Mutations in a minibinder against a Mytilus peptidase A2 domain-containing protein

Target, the peptidase A2 domain-containing protein from Mytilus (possibly a single domain of it): MCRSKQNKFSAQPTKFISATGLNNTKASNLIKIWVANHFGMAMVDSGATISAISADFYYANLQKTVPLEKAYLLATGASGATLRAIGQIHVTIEIGRLSMEQTFQVFENFRHSIILGLDFLDQQKARLNFDDKTLVLQSGITEVPLTNGEK

Starting binder: QKPVNLLEFMTNKEIEDLLESIEDGDFSEEEKEMVLWRGEKMSLEEVKERLRQYLERLKKYGPSDNLKENIKAYKIILKSKLQ

In silico complex, binder last:
């Protein structure tokens, strides 16, 4: 019995993904942020390799002022399902008194409106301080509370 | 120019009455400071217009967590500018 021929690699523009850290363990992992002129809650997720925004948040708040650029990105959700980004956006976000530019991939069928992943955490030299329940940014210049979303 | 959204028929009085009926945000002192800091960059008229847009969406589509958070945040900013 011959093995079928495998297609080892074609040139594939798809970024790797493994967003298996999308969990609801009710840990204190939410922060309040501004995304452009809109206030929101973002989940800080060190298990996500990319930062993402729900399509619902995008269309409700951003579509008139922020263009949706083409993106071909596949992500793996917590259940192992493959998610395809409908596009990407580049926006100014504000956390505490820090203002920064962030790229978000936009996905449909997303439980959380905003996820800040490893791309954000690396760029901002972030630390999660579990003793104090804070997100520390810019090597300590700014600290903001992590909450569980109840208040 | 784009056509005016017909859902913007609410008067200033109707908006003020609706804001009075909405709970204030239960924001920590740090969260209030973050919101007020952002609001210092906005004029009173910009804040009113943003609130009007959120309240129109609330009336047309009903509540959502994101919509409630934005209304609470802009209400804090508005109150600070009216002092």
């Amino acid at each position: 019995m011959c093995r079928s021929k495998q297609n080892k690699f074609s040139a594939q523009p798809t970024k790797f993904i493994s967003a298996t850290g999308l969990n609801n363990t009710k840990a204190s992992n939410l922060i309040k942020i501004w995304v452009a002129n809109h206030f929101g809650m973002a989940m800080v997720d060190s298990g996500a390799t990319i930062s993402a925004i729900s399509a619902d948040f995008y269309y409700a708040n951003l579509q008139k002022t922020v263009p949706l650029e083409k993106a071909y990105l596949l992500a793996t959700g917590a259940s192992g399902a493959t998610l395809r980004a409908i596009g990407q956006i580049h926006v100014t976000i504000e956390i505490g008194r820090l203002s920064m530019e962030q790229t978000f991939q936009v996905f449909e069928n997303f439980r959380h409106s905003i996820i800040l992943g490893l791309d954000f955490l690396d760029q901002q030299k972030a630390r999660l301080n579990f003793d104090d329940k804070t997100l520390v940014l810019q090597s300590g210049i700014t600290e903001v509370p992590l909450t569980n979303g109840e208040k | 120019q784009k056509p005016v959204n017909l859902l913007e028929f609410m008067t200033n009085k109707e908006i003020e009455d609706l804001l009075e009926s909405i709970e204030d945000g239960d924001f920590s002192e740090e969260e209030k400071e973050m919101v007020l800091w952002r609001g210092e960059k906005m004029s009173l008229e910009e804040v009113k217009e943003r609130l009007r847009q959120y309240l129109e969406r609330l009336k047309k589509y009903g509540p959502s967590d994101n919509l409630k958070e934005n209304i609470k945040a802009y209400k804090i900013i508005l109150k600070s500018k009216l002092q």

All structures and binding outcomes described here were computed, not measured.

1. Carrying M34->K, the binder was predicted to bind less well than the starting design, which remained the current lead. The methionine, in binder helix 3, had rested against target I33, W34, F39, I95 and G96. The lysine variant could not be placed reliably, probably because this largely nonpolar patch accommodates a charge poorly.

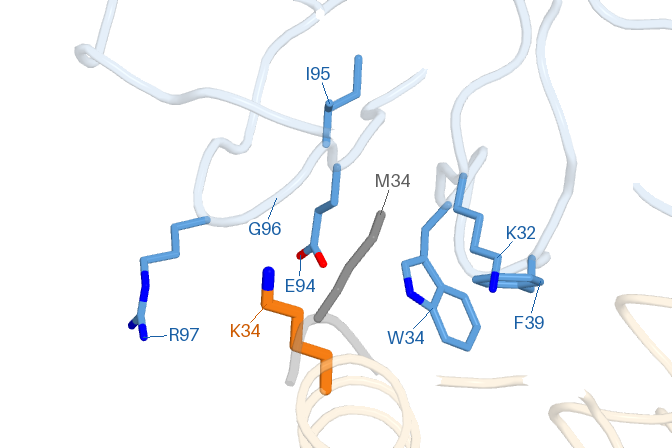
M34->K beside target W34, F39, I95 and G96, with the old side chain gray, the new one orange and target residues blue. Each close-up shows one of several predicted models, with close polar atoms joined by dashes; the text counts only contacts that most of the models share.

2. The likely effect of E69->Q was to leave binding neither stronger nor weaker, and it was not retained. This helix 5 position exchanged a salt bridge with target K32 for contact with target F39. Elsewhere, binder R50 gained a hydrogen bond to the target N37 backbone, while binder M34 and I77 lost contact with target I33 and W34, respectively. The salt bridge appeared dispensable.

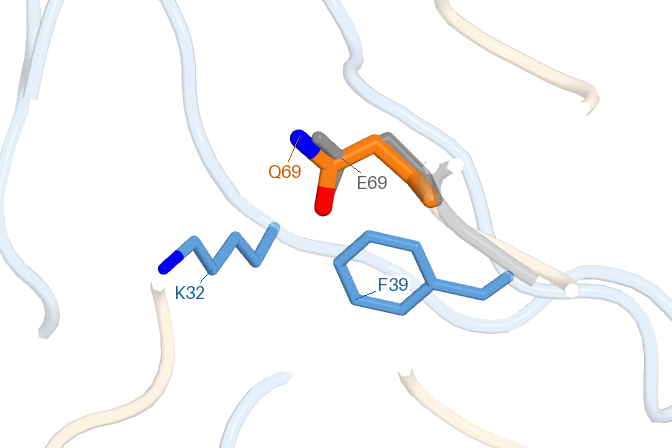
E69->Q with target K32 and F39.

3. K41->N rendered the binder more potent in the predictions, and the variant became the current lead. The helix 3 lysine had only grazed target E94, the asparagine had no lasting partner, and binder R57 lost its hydrogen bond to the target A60 backbone. These contacts did not explain the gain.

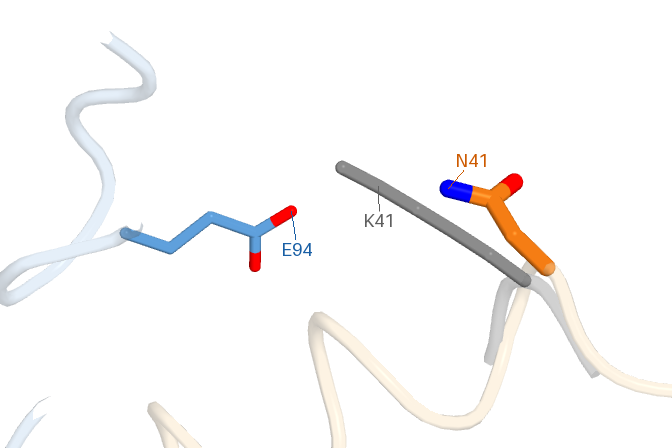
K41->N with target E94.

4. For R57->T, predicted binding moved sharply downward, and the mutation was discarded. The arginine had reached from binder helix 4 to hydrogen-bond with N61 in a target helix. Threonine was probably too short to span that distance, and no reliable complex emerged.

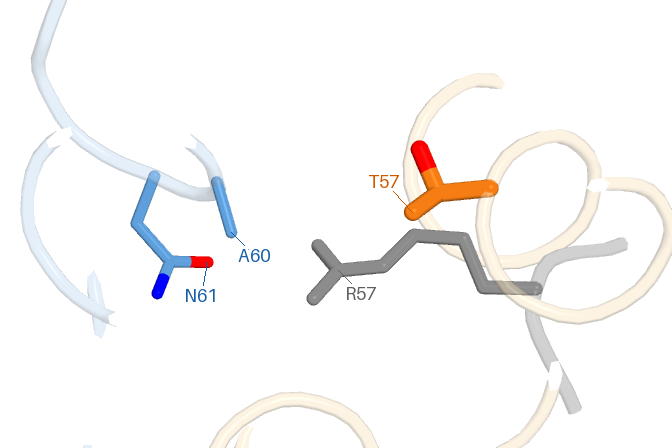
R57->T with target A60 and N61.

5. Carrying N66->F, the binder was greatly improved in predicted binding and became the current lead. The helix 5 asparagine had by then made only glancing contact with target F39, G40, F57 and N61, whereas phenylalanine settled against target H38, F57 and N61. The larger ring plausibly filled a loosely occupied space and buried nonpolar surface beside the target's own rings.

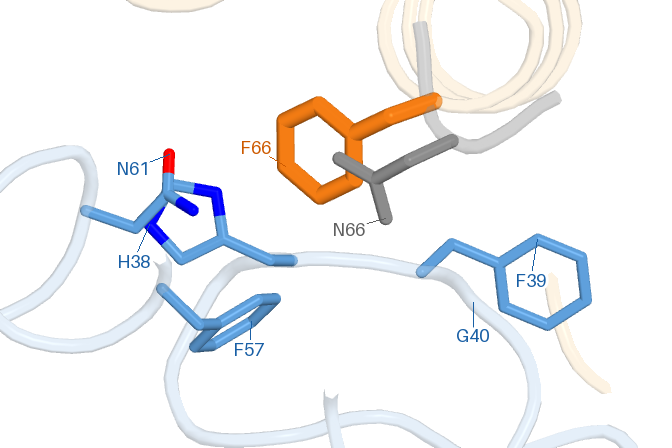
N66->F among target H38, F39, G40, F57 and N61.

6. The expected effect of I77->V was much weaker binding, so the current lead stood. The isoleucine in binder helix 5 had just brushed target W34, and valine, one carbon smaller, made no persistent contact. So small a change at the interface hardly accounted for so large a loss.

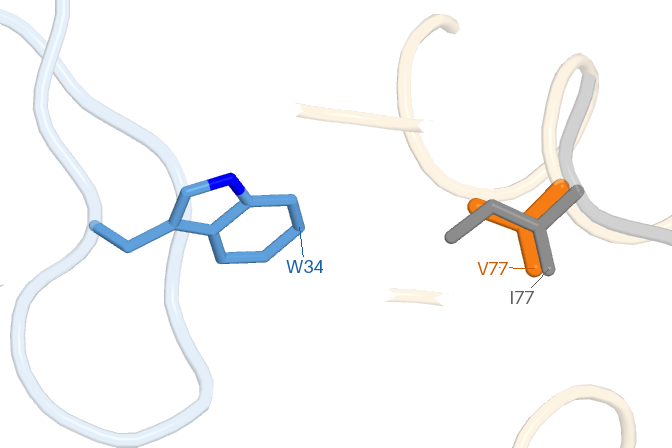
I77->V with target W34.

7. R50->M made the binder more potent by prediction, and it joined N41 and F66 in the current lead. Both side chains lay against target loop residue N37 from binder helix 4. Methionine may have provided that contact without the cost of partly shielding a charge from water, although the contacts themselves showed no difference.

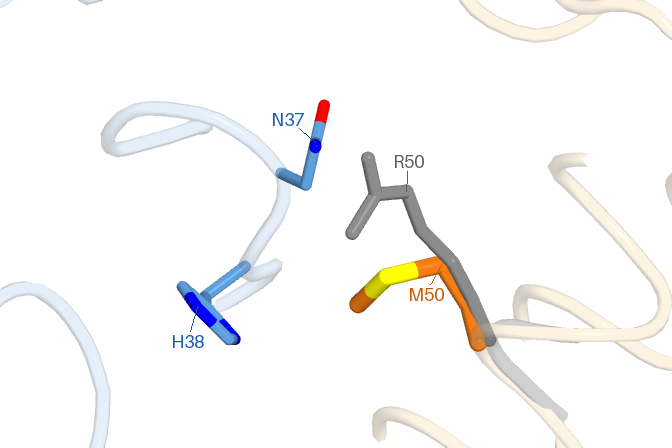
R50->M with target N37 and H38.

8. With A73->F, computed binding fell steeply, and alanine was kept. The helix 5 alanine had sat against target F39, and phenylalanine touched both target W34 and F39. However, binder F27, E30 and M34 lost their respective contacts with target F39, P145 and K32. The bulky ring seemed to gain its contact by displacing the rest of the interface.

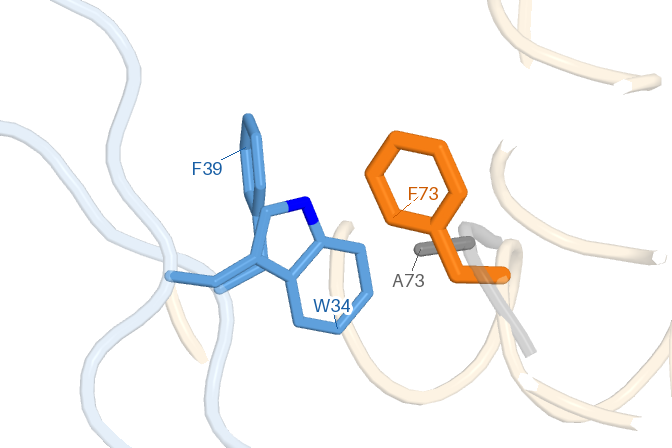
A73->F with target W34 and F39.

9. Carrying N70->K, the binder was severely impaired in predicted binding, and the mutation was rejected. The helix 5 asparagine had lain against target F39 and hydrogen-bonded to its backbone, whereas the lysine variant had no dependable binding geometry. An amide can both donate and accept hydrogen bonds, and a charged amine probably could not replace it against this strand.

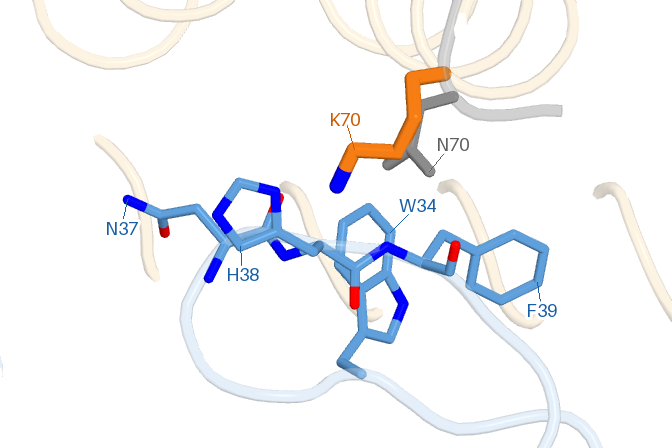
N70->K, overlaid on the earlier design's pose, with target W34, N37, H38 and F39.

10. The likely effect of K68->E on binding was negligible, and the current lead was unchanged. Neither residue at this helix 5 position engaged the target consistently, which presumably explained why even a charge reversal was tolerated.

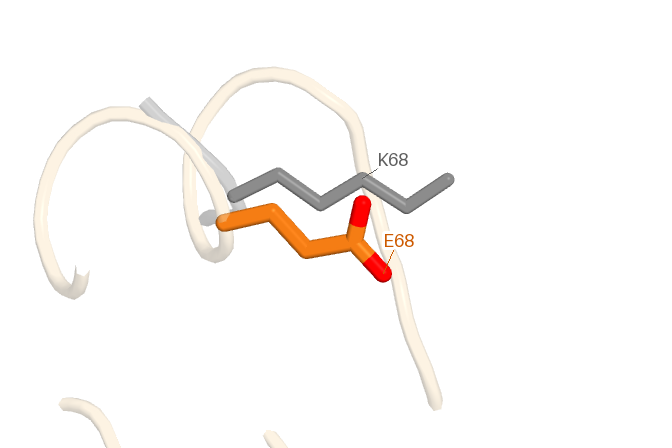
K68->E, with no target residue near enough to draw.

11. D65->E left the binder about as potent as the current lead in the predictions, and it was not adopted. The mutation lengthened an acidic side chain in helix 5, but neither version found a stable partner on the target.

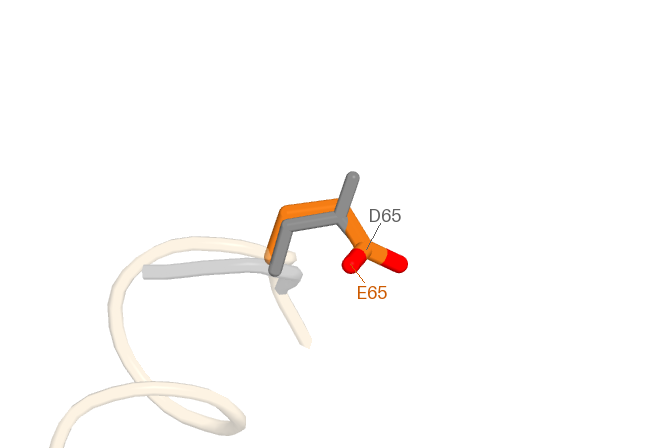
D65->E, with no target residue close enough to show.

12. For R38->I, the direction of predicted binding was steeply downward, and arginine stayed. From binder helix 3 it had contacted target W34, formed a salt bridge with target E94, and hydrogen-bonded to target N37 and the A36 backbone. The isoleucine variant gave no trustworthy complex, probably because a short, nonpolar side chain could supply none of those polar interactions.

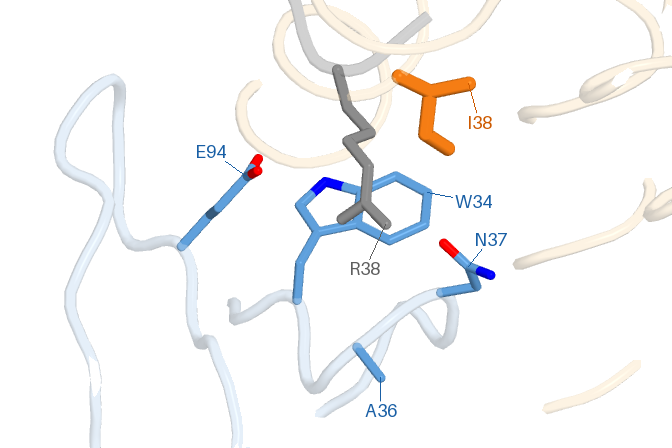
R38->I, superimposed on the earlier design's pose, with target W34, A36, N37 and E94.

13. Carrying W37->M, the binder was predicted to be impaired relative to the current lead, which was retained. The helix 3 tryptophan had lain against R97 in a target loop, as did the methionine. A flat aromatic ring may suit arginine's planar, charged end better than a flexible chain does.

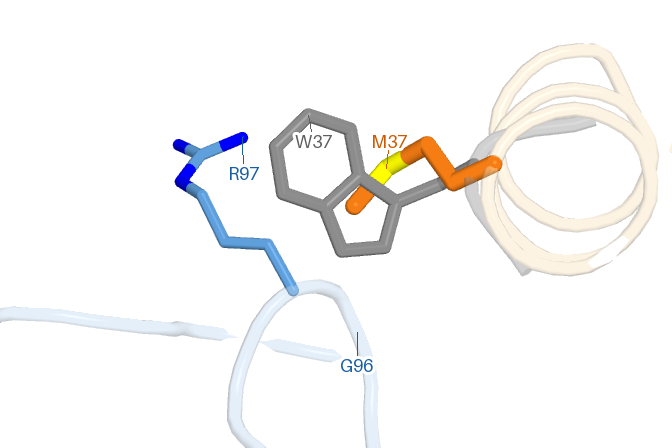
W37->M with target G96 and R97.

14. The expected effect of E69->D was neither stronger nor weaker binding, so glutamate remained. The shorter acid preserved the salt bridge from binder helix 5 to target K32. Together with step 2, this suggested a position that demanded neither an exact length nor a charge.

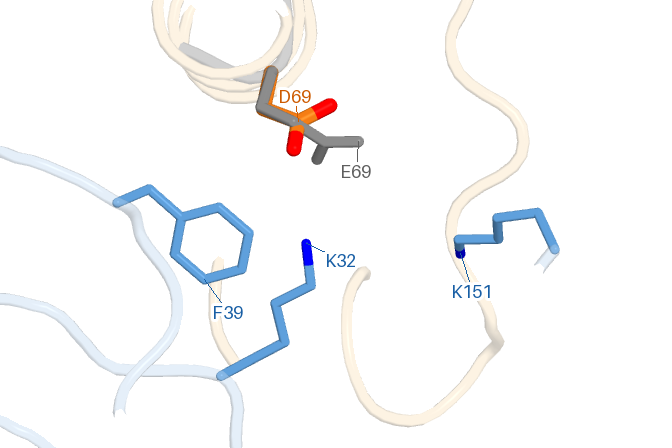
E69->D with target K32, F39 and K151.

15. W37->K rendered the binder far less potent by prediction, and it was set aside. Lysine kept only a marginal contact with target R97, and binder E30 lost contact with target P145. Besides removing the ring, as methionine had, this mutation put a positive charge beside arginine, and repulsion could explain the larger penalty.

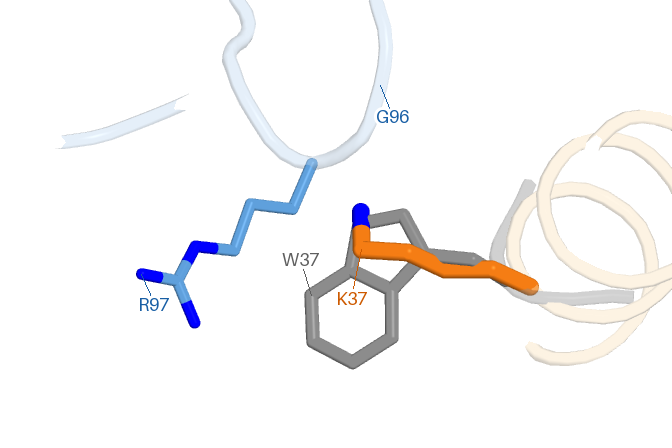
W37->K with target G96 and R97.

16. With I77->W, modelled binding dropped sharply, and the current lead stood. Tryptophan did not sustain even isoleucine's light contact with target W34, and binder E30, M34 and V35 lost their respective contacts with target P145, I95 and F39. Since both smaller and larger residues had fared badly, isoleucine may have helped hold the binder's helices in register.

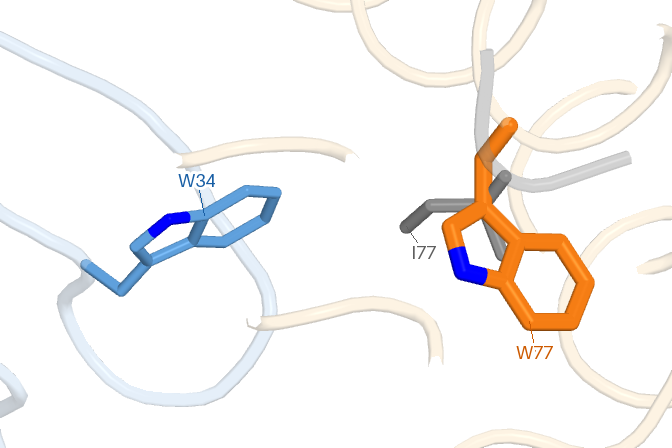
I77->W with target W34.

17. Carrying N70->Q, the binder was essentially unchanged in predicted binding, and the mutation was not carried forward. Glutamine preserved the contact and backbone hydrogen bond with target F39 and also touched target H38, while binder M34 regained contact with target I33. Set against step 9, this suggested that the neutral amide mattered more than its exact reach.

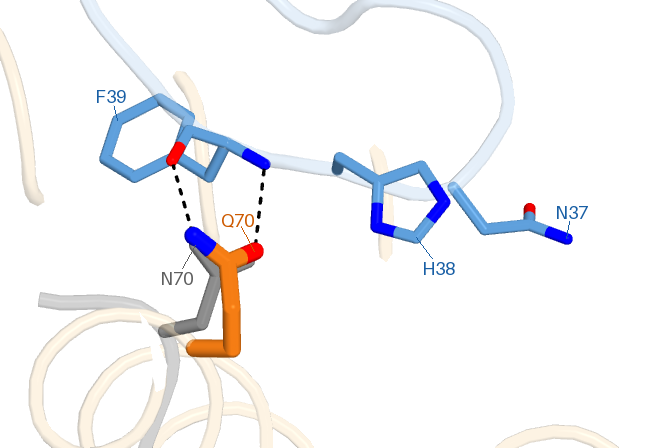
N70->Q with target N37, H38 and F39.

18. The likely effect of W37->H was to leave binding about the same, and tryptophan was kept. Histidine still lay against target R97 and added a hydrogen bond to target E94. Of the replacements at this position, only the aromatic one matched the current lead, consistent with a preference for a ring, although the new bond may have compensated for its smaller size.

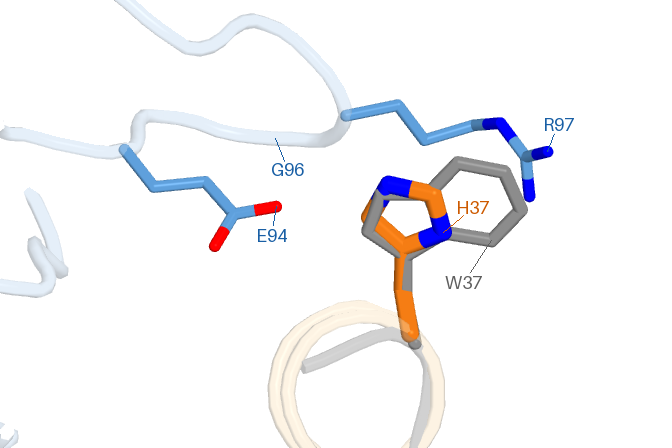
W37->H with target E94, G96 and R97.

The best design overall carried K41->N/R50->M/N66->F. It was predicted to bind far better than the starting design, with a confidently modelled interface.

Final binder: QKPVNLLEFMTNKEIEDLLESIEDGDFSEEEKEMVLWRGENMSLEEVKEMLRQYLERLKKYGPSDFLKENIKAYKIILKSKLQ

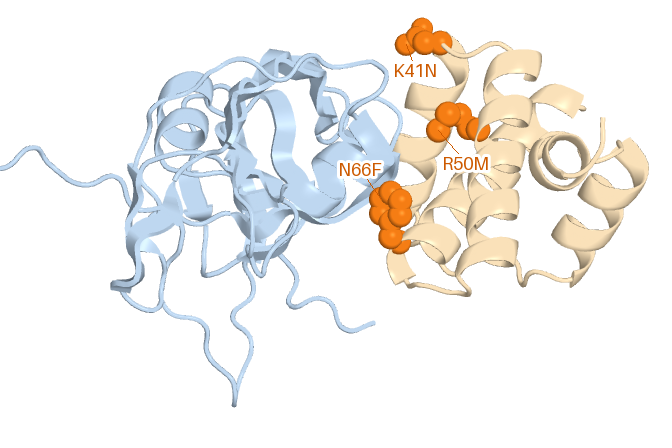
The whole final complex, with the target pale blue, the binder pale orange and the side chains that differ from the start as orange spheres.

The predictions favored a binder that covered the target strands around W34 and F39 with closely fitting side chains: nonpolar methionine at binder position 34, small alanine at 73, and an amide at 70 to bond with the target F39 backbone. They also favored an aromatic ring at binder position 66 against target H38, F57 and N61, and another at 37 against target R97. Binder R38 supplied the polar network around target N37 and E94, and binder R57 reached target N61. Methionine was preferred at binder position 50, as were asparagine at 41 and isoleucine at 77, for less evident reasons. Binder F27, E30, E31, V35, Y54 and Y74 also contacted the target but were never varied.

Binder positions 65, 68 and 69 tolerated the changes tried. The predictions argued against lysine at binder positions 34, 37 and 70, loss of the ring at 37, bulk at 73, a change of size at 77, and replacement of either interface arginine with a short, uncharged side chain.